# Side-chain edits to a minibinder against a DUF2147 domain

A binder at this site has to reconcile several kinds of chemistry. The target, a DUF2147 domain-containing protein from Alphaproteobacteria, presents an exposed strand edge, aliphatic side chains and an aromatic patch, with charged groups of both signs nearby. An 82-residue minibinder must cover the nonpolar surface while leaving the polar groups with partners.

Target sequence: MTRFLSWAAALGLAALTAAPALAASASPVGSWEVTTGEARYKITACGDNGELCAKLIWLRDDQRTEQNLAVLNKYVVRGAEQTTANEWQGNVLFDGKAYEGRMTLKSTNYMTLKGCSGILCQTYQLTRI

Starting binder: DLPLKVEEGGQSMEFSEEKLKEFLEKVSKLKSREEVKEFFKELRKKSIEDFSRFPGAKHSSELVKEALEILKEYVLKEQFGN

All structures and effects on binding described here are computed rather than measured.

In the starting model, the binder's second strand pairs with the target backbone at Cys121 and Thr123. Binder Met13, Phe15, Phe51, Val64 and Leu68 surround target Leu120, while the loop carrying binder Phe54 and Pro55 lies against target Phe94 and Tyr99. Every edit is made to the binder and judged against the best design so far, initially this one.

## Leu63→Asn

The Leu63→Asn variant is predicted to bind about as well as the starting design and is not kept. In the third helix, leucine rests against target Gln122, which the polar asparagine only grazes. That contact appears dispensable.

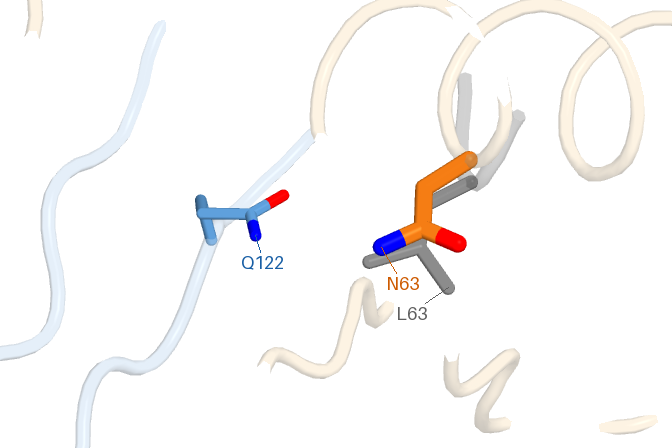
Leu63→Asn beside target Gln122, with the old side chain gray, the new one orange and target residues blue. The close-ups each come from a single predicted structure, whose polar contacts are dashed; the discussion ignores those that don't recur across predictions.

## Glu14→Tyr + Phe51→Tyr

Predicted binding after Glu14→Tyr + Phe51→Tyr is greatly reduced. On the pairing strand, Tyr14 keeps the backbone hydrogen bond but trades a salt bridge with target Lys114 for packing. In the second helix, Tyr51 hydrogen-bonds to the target backbone at Ser117 and Leu120 and loses contact with target Cys116. Either the missing charge or the added hydroxyl at 51 could be responsible.

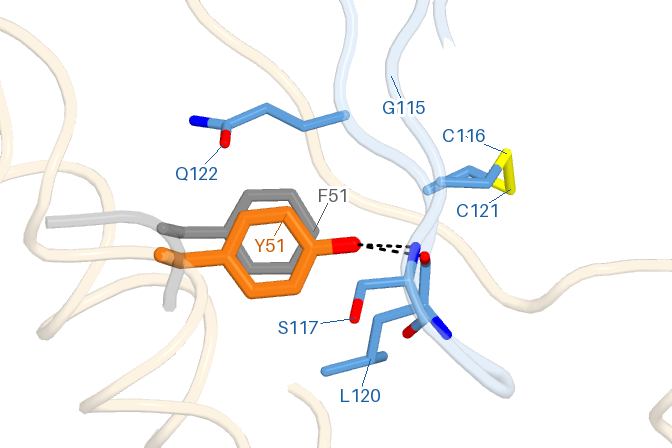
Phe51→Tyr among target Cys116, Ser117, Leu120 and Gln122.

## Lys46→His + Leu68→Pro

Carrying Lys46→His + Leu68→Pro, the binder is expected to attach less firmly. Position 46, in the second helix, loses only a marginal contact with target Ser117. Pro68 still meets target Leu120, but proline lacks a backbone NH and may strain the third helix, although the two effects are not separated.

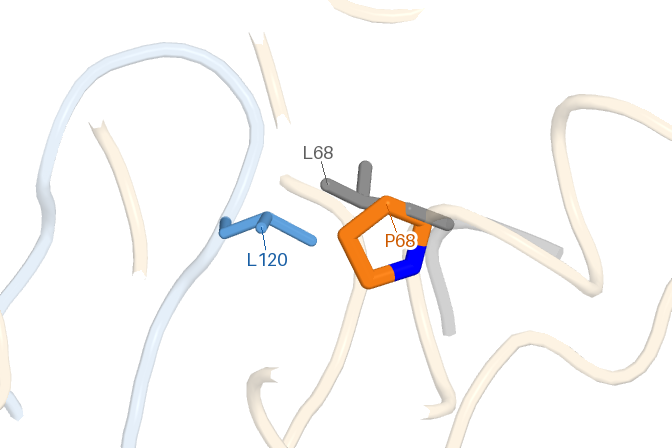
Leu68→Pro against target Leu120.

## Pro55→Asp

The Pro55→Asp variant is predicted to bind far less avidly. The loop proline contacts target Leu56, Asn68 and Phe94, and its backbone hydrogen-bonds to target Tyr41. Aspartate gives these up to engage target Tyr124, and the neighboring binder Phe54 leaves target Phe94. A rigid, nonpolar ring probably both fills this spot and shapes the loop.

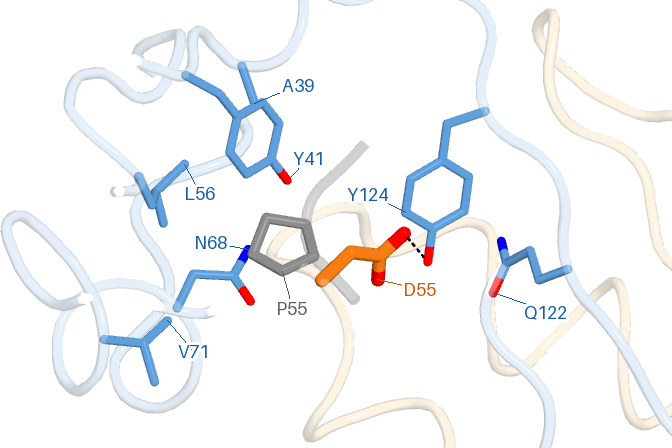
Pro55→Asp near target Tyr41, Leu56, Asn68 and Tyr124.

## Phe54→Leu

After Phe54→Leu, computed binding is essentially unchanged, and phenylalanine stays. Leucine preserves the packing on target Phe94 and Tyr99 and adds target Tyr124, so the aromatic patch does not seem to require an aromatic partner.

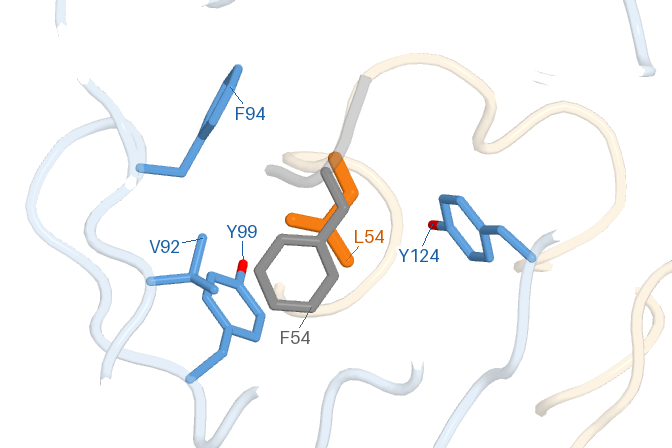
Phe54→Leu among target Phe94, Tyr99 and Tyr124.

## Phe15→Asn

With Phe15→Asn, the binder is predicted to attach much less firmly. The strand's phenylalanine lies on target Leu120, whereas the variant cannot be placed reliably on the target at all. A small amide presumably cannot replace the ring in this hydrophobic cluster.

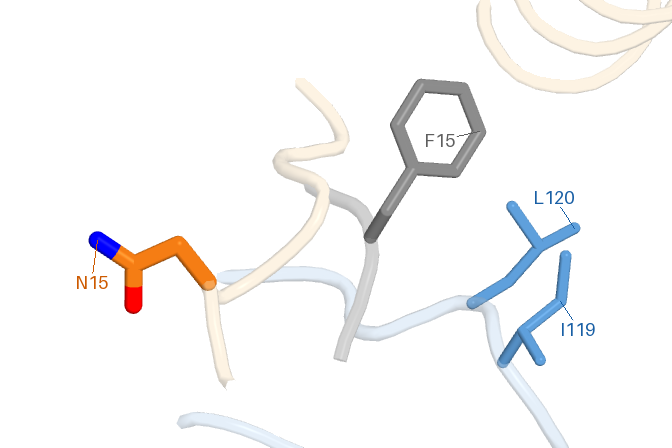
Phe15→Asn, with the variant laid onto the earlier design's pose, near target Ile119 and Leu120.

## Leu71→Phe

The Leu71→Phe variant is expected to match the starting design and is set aside. Both side chains only brush target Ile119 from the third helix, so the extra bulk finds little to cover.

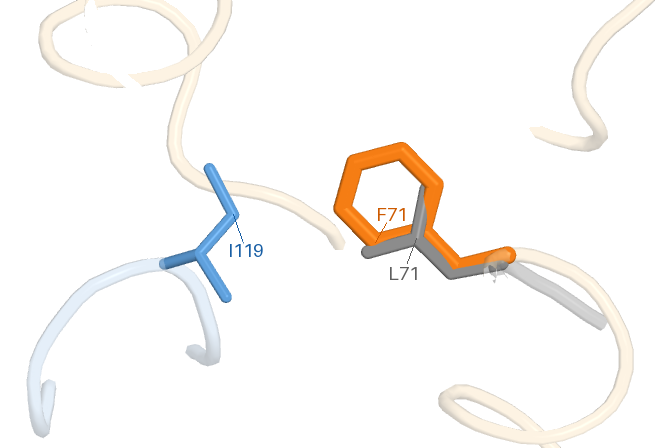
Leu71→Phe near target Ile119.

## Lys19→Arg

Modelled binding after Lys19→Arg stays about level, and lysine is retained. Either cation forms a salt bridge from the first helix to target Glu100, consistent with a neutral exchange.

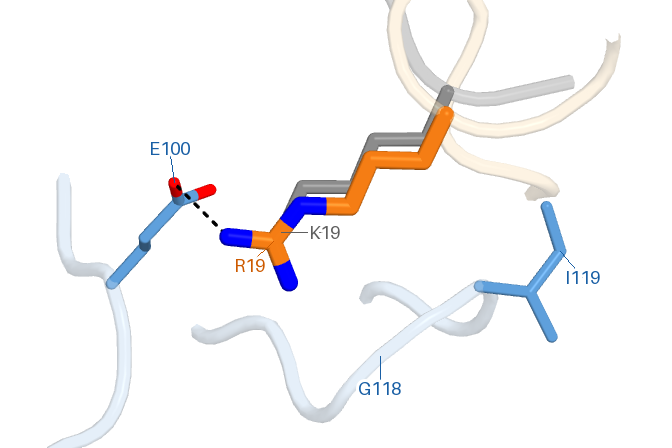
Lys19→Arg near target Glu100, Gly118 and Ile119.

## Leu68→Phe

Carrying Leu68→Phe, the binder is expected to hold less firmly. The ring keeps target Leu120 and reaches target Ile119, but binder Pro55, Lys58 and Leu63 each lose a contact. The larger side chain may displace the third helix and its preceding loop.

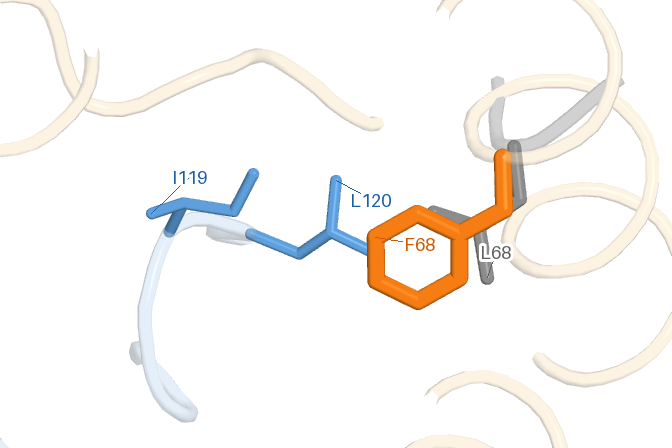
Leu68→Phe against target Ile119 and Leu120.

## Met13→Ile + Glu42→Lys

The Met13→Ile + Glu42→Lys variant is predicted to bind less avidly. The branched isoleucine retains target Leu120 and Gln122 but loses methionine's contact with target Cys121. Position 42, in the second helix, has no lasting target contact in either form, though an indirect effect of its charge reversal cannot be excluded.

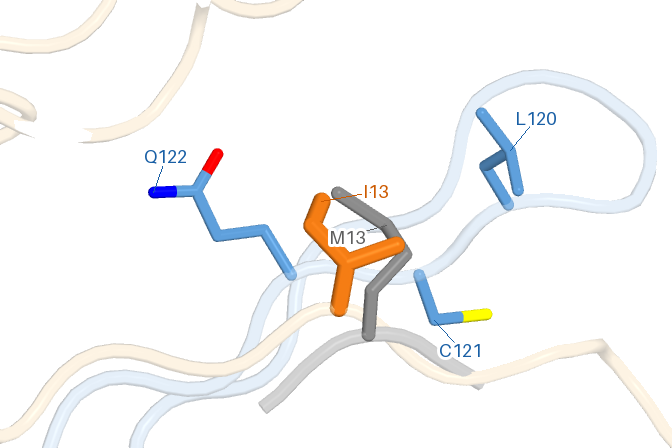
Met13→Ile beside target Leu120, Cys121 and Gln122.

## Phe54→Tyr

Predicted binding falls after Phe54→Tyr. Tyrosine adds target Val92 and Tyr124 to the existing contacts, but its hydroxyl gains no hydrogen bond to the target. Binder Asp50 also loses its hydrogen bond to target Tyr99, and binder Arg53 leaves target Phe94. The longer, rigid side chain may crowd the patch.

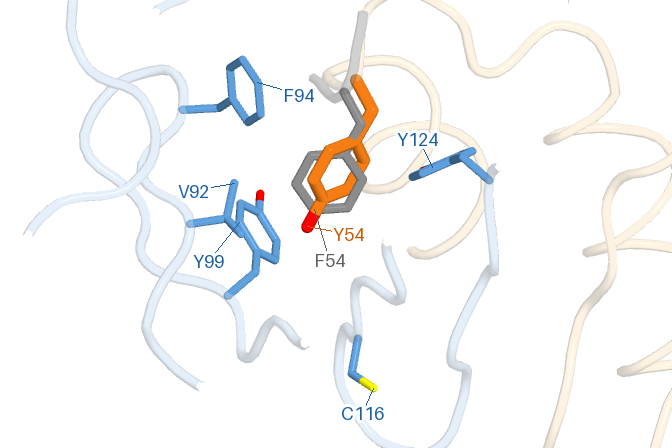
Phe54→Tyr among target Val92, Phe94, Tyr99 and Tyr124.

## Phe54→Met

With Phe54→Met, the binder is expected to attach more firmly, and this becomes the best design so far. Methionine keeps target Phe94 and Tyr99 and adds target Tyr124, while binder Asp50 shifts toward target Lys97. A flexible thioether may settle well among aromatic rings, but leucine made the same contacts, so they alone do not explain the gain.

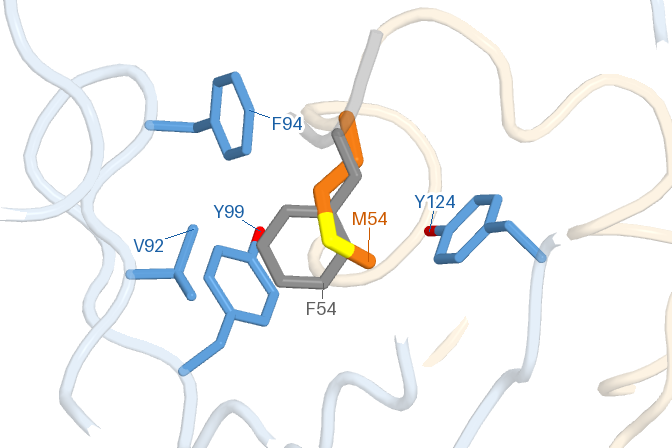
Phe54→Met among target Phe94, Tyr99 and Tyr124.

## Gly56→Ser

The Gly56→Ser variant is predicted to bind more avidly than the Met54 design, and the edit is carried forward. The loop glycine only skims the target. Serine hydrogen-bonds to target Glu38 and, through its backbone, to target Gln63. These bonds plausibly anchor the loop, outweighing backbone hydrogen bonds lost at binder Gly10 and Pro55.

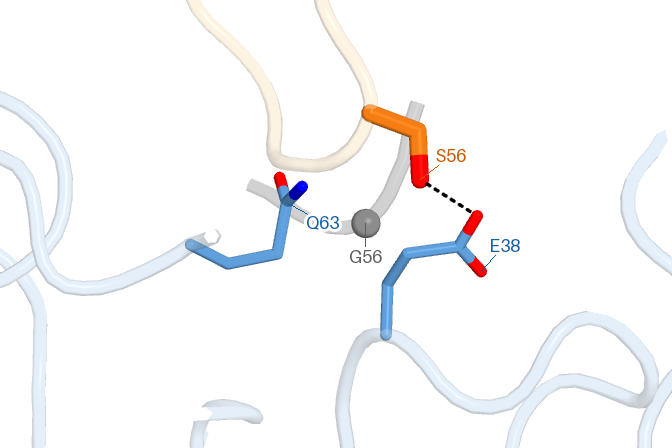
Gly56→Ser, with the old binder laid onto the new pose, beside target Glu38 and Gln63.

## Met54→Leu

Computed binding after Met54→Leu is reduced relative to the design with Met54 and Ser56. Leucine keeps target Phe94 and Tyr99 and adds target Tyr124, while binder Pro55 loses target Leu59. As in the earlier comparison, the branched chain seems to suit this loop less well than methionine.

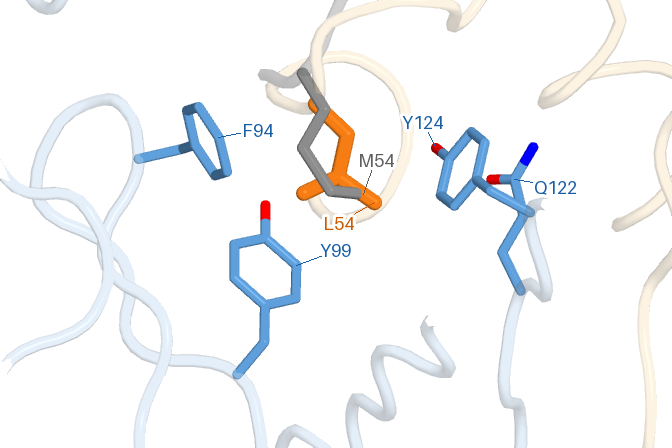
Met54→Leu among target Phe94, Tyr99 and Tyr124.

## Glu14→Tyr + Leu68→Phe

Carrying Glu14→Tyr + Leu68→Phe, the binder is predicted to attach less firmly. Tyr14 replaces the salt bridge to target Lys114 with a hydrogen bond and packing, and Phe68 again spans target Ile119 and Leu120. Phe68 was already unfavorable alone, so tyrosine's share remains uncertain.

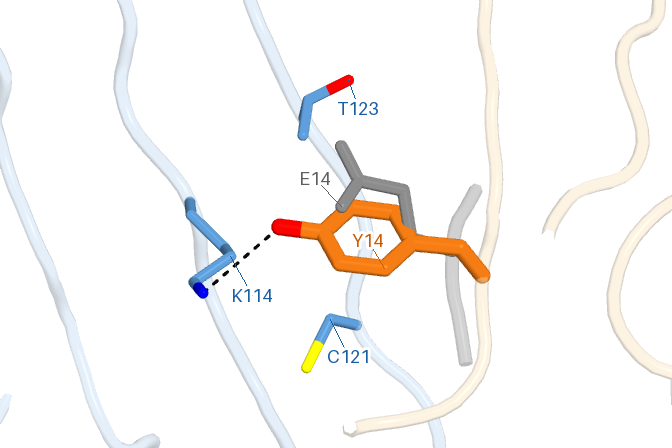
Glu14→Tyr beside target Lys114, Cys121 and Thr123.

## Glu14→Arg + Ser47→Val

The Glu14→Arg + Ser47→Val variant is expected to bind much less avidly. Arg14 keeps the backbone pairing but loses glutamate's bonds to target Lys114 and Thr123. In the second helix, valine packs against target Leu120, which serine hardly reached. Losing the salt bridge and placing a cation near that lysine is a plausible cause, though valine may contribute.

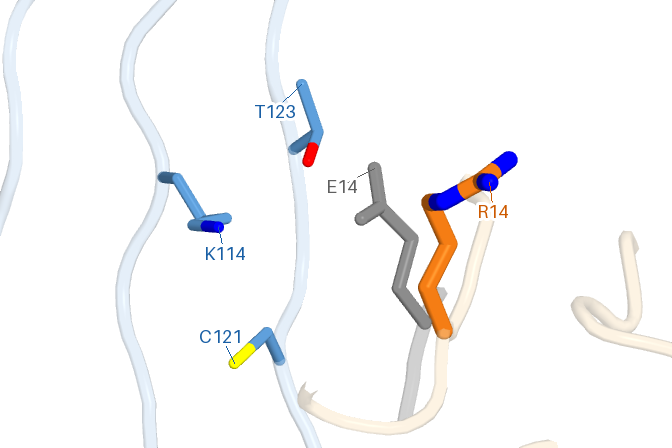
Glu14→Arg beside target Lys114, Cys121 and Thr123.

## Leu68→Glu

After Leu68→Glu, modelled binding is weaker. Glutamate still touches target Leu120, but brings a carboxylate to a nonpolar surface, where shedding water is probably costly. Leucine seems to offer both the size and the hydrophobicity this position needs.

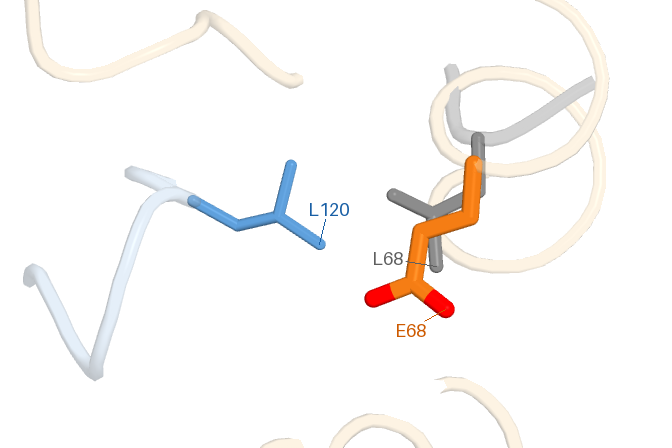
Leu68→Glu against target Leu120.

## Lys19→Leu + Met54→Asp

With Lys19→Leu + Met54→Asp, the binder is expected to attach about as firmly as the best design so far, and neither edit is kept. Leu19 exchanges the salt bridge to target Glu100 for contact with target Gly118. Asp54 leaves target Tyr99, keeps target Phe94 and hydrogen-bonds to target Tyr124, while binder Asp50 gains a salt bridge to target Lys97. New polar bonds may offset the losses, so position 54 need not be strictly nonpolar, at least in this pairing.

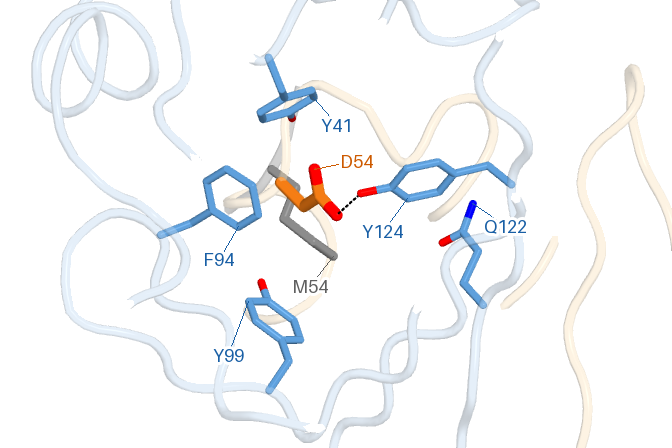
Met54→Asp among target Phe94, Tyr99 and Tyr124.

## Ser16→His + His59→Arg

The Ser16→His + His59→Arg variant is predicted to bind more avidly, and both edits are kept. Just beyond the pairing strand, His16 preserves serine's backbone bond to target Ile119, adds packing on target Cys116 and Cys121, and hydrogen-bonds to target Glu100, which binder Lys19 releases. In the third helix, where histidine had no stable contact, Arg59 lies against target Thr36 and forms a salt bridge with target Glu38. Both edits supply a partner for a target carboxylate, and neither can be credited alone.

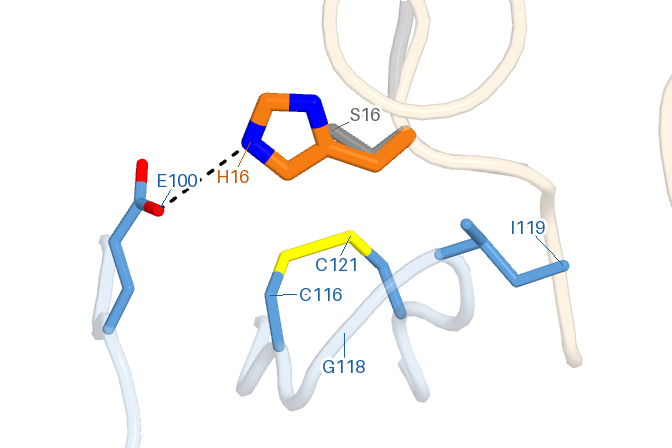
Ser16→His among target Glu100, Cys116, Ile119 and Cys121.

## The resulting design

The best design overall carries Ser16→His + Phe54→Met + Gly56→Ser + His59→Arg. It is predicted to bind far better than the starting design, with a confidently modelled interface.

Final binder: DLPLKVEEGGQSMEFHEEKLKEFLEKVSKLKSREEVKEFFKELRKKSIEDFSRMPSAKRSSELVKEALEILKEYVLKEQFGN

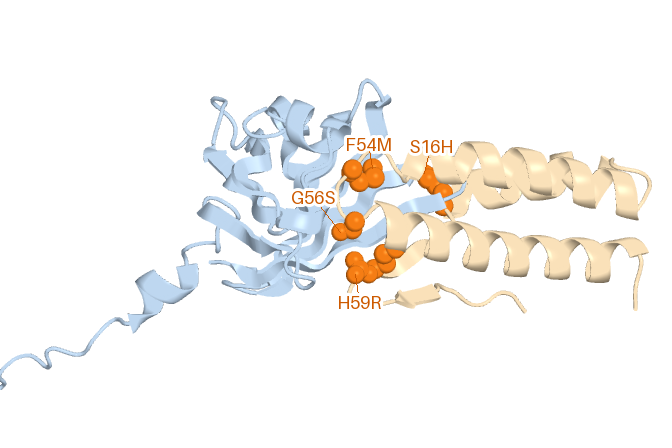
The final complex, with the target pale blue, the binder pale orange and side chains that differ from the start as orange spheres.

## What the target wants from a binder

The predictions favor a binder strand paired with the target's Cys121–Gln125 edge and a hydrophobic cluster around target Leu120, especially binder Phe15 and Leu68. Binder Met13, Phe51 and Glu14, the last facing target Lys114, are worth retaining, although they were changed only in combination.

At the aromatic patch, the predictions favor flexible methionine at binder position 54 and proline at 55. The target's acidic groups appear best met by hydrogen-bond donors: binder Ser56 and, as a jointly tested pair, Arg59 at target Glu38 and His16 at target Glu100. Binder positions 19, 63 and 71 tolerate the substitutions tried.

The changes to avoid, on these predictions, are a small polar residue at binder position 15, aspartate at 55, tyrosine at 54, extra bulk or negative charge at 68 and, more tentatively, proline at 68 or loss of the acid at 14.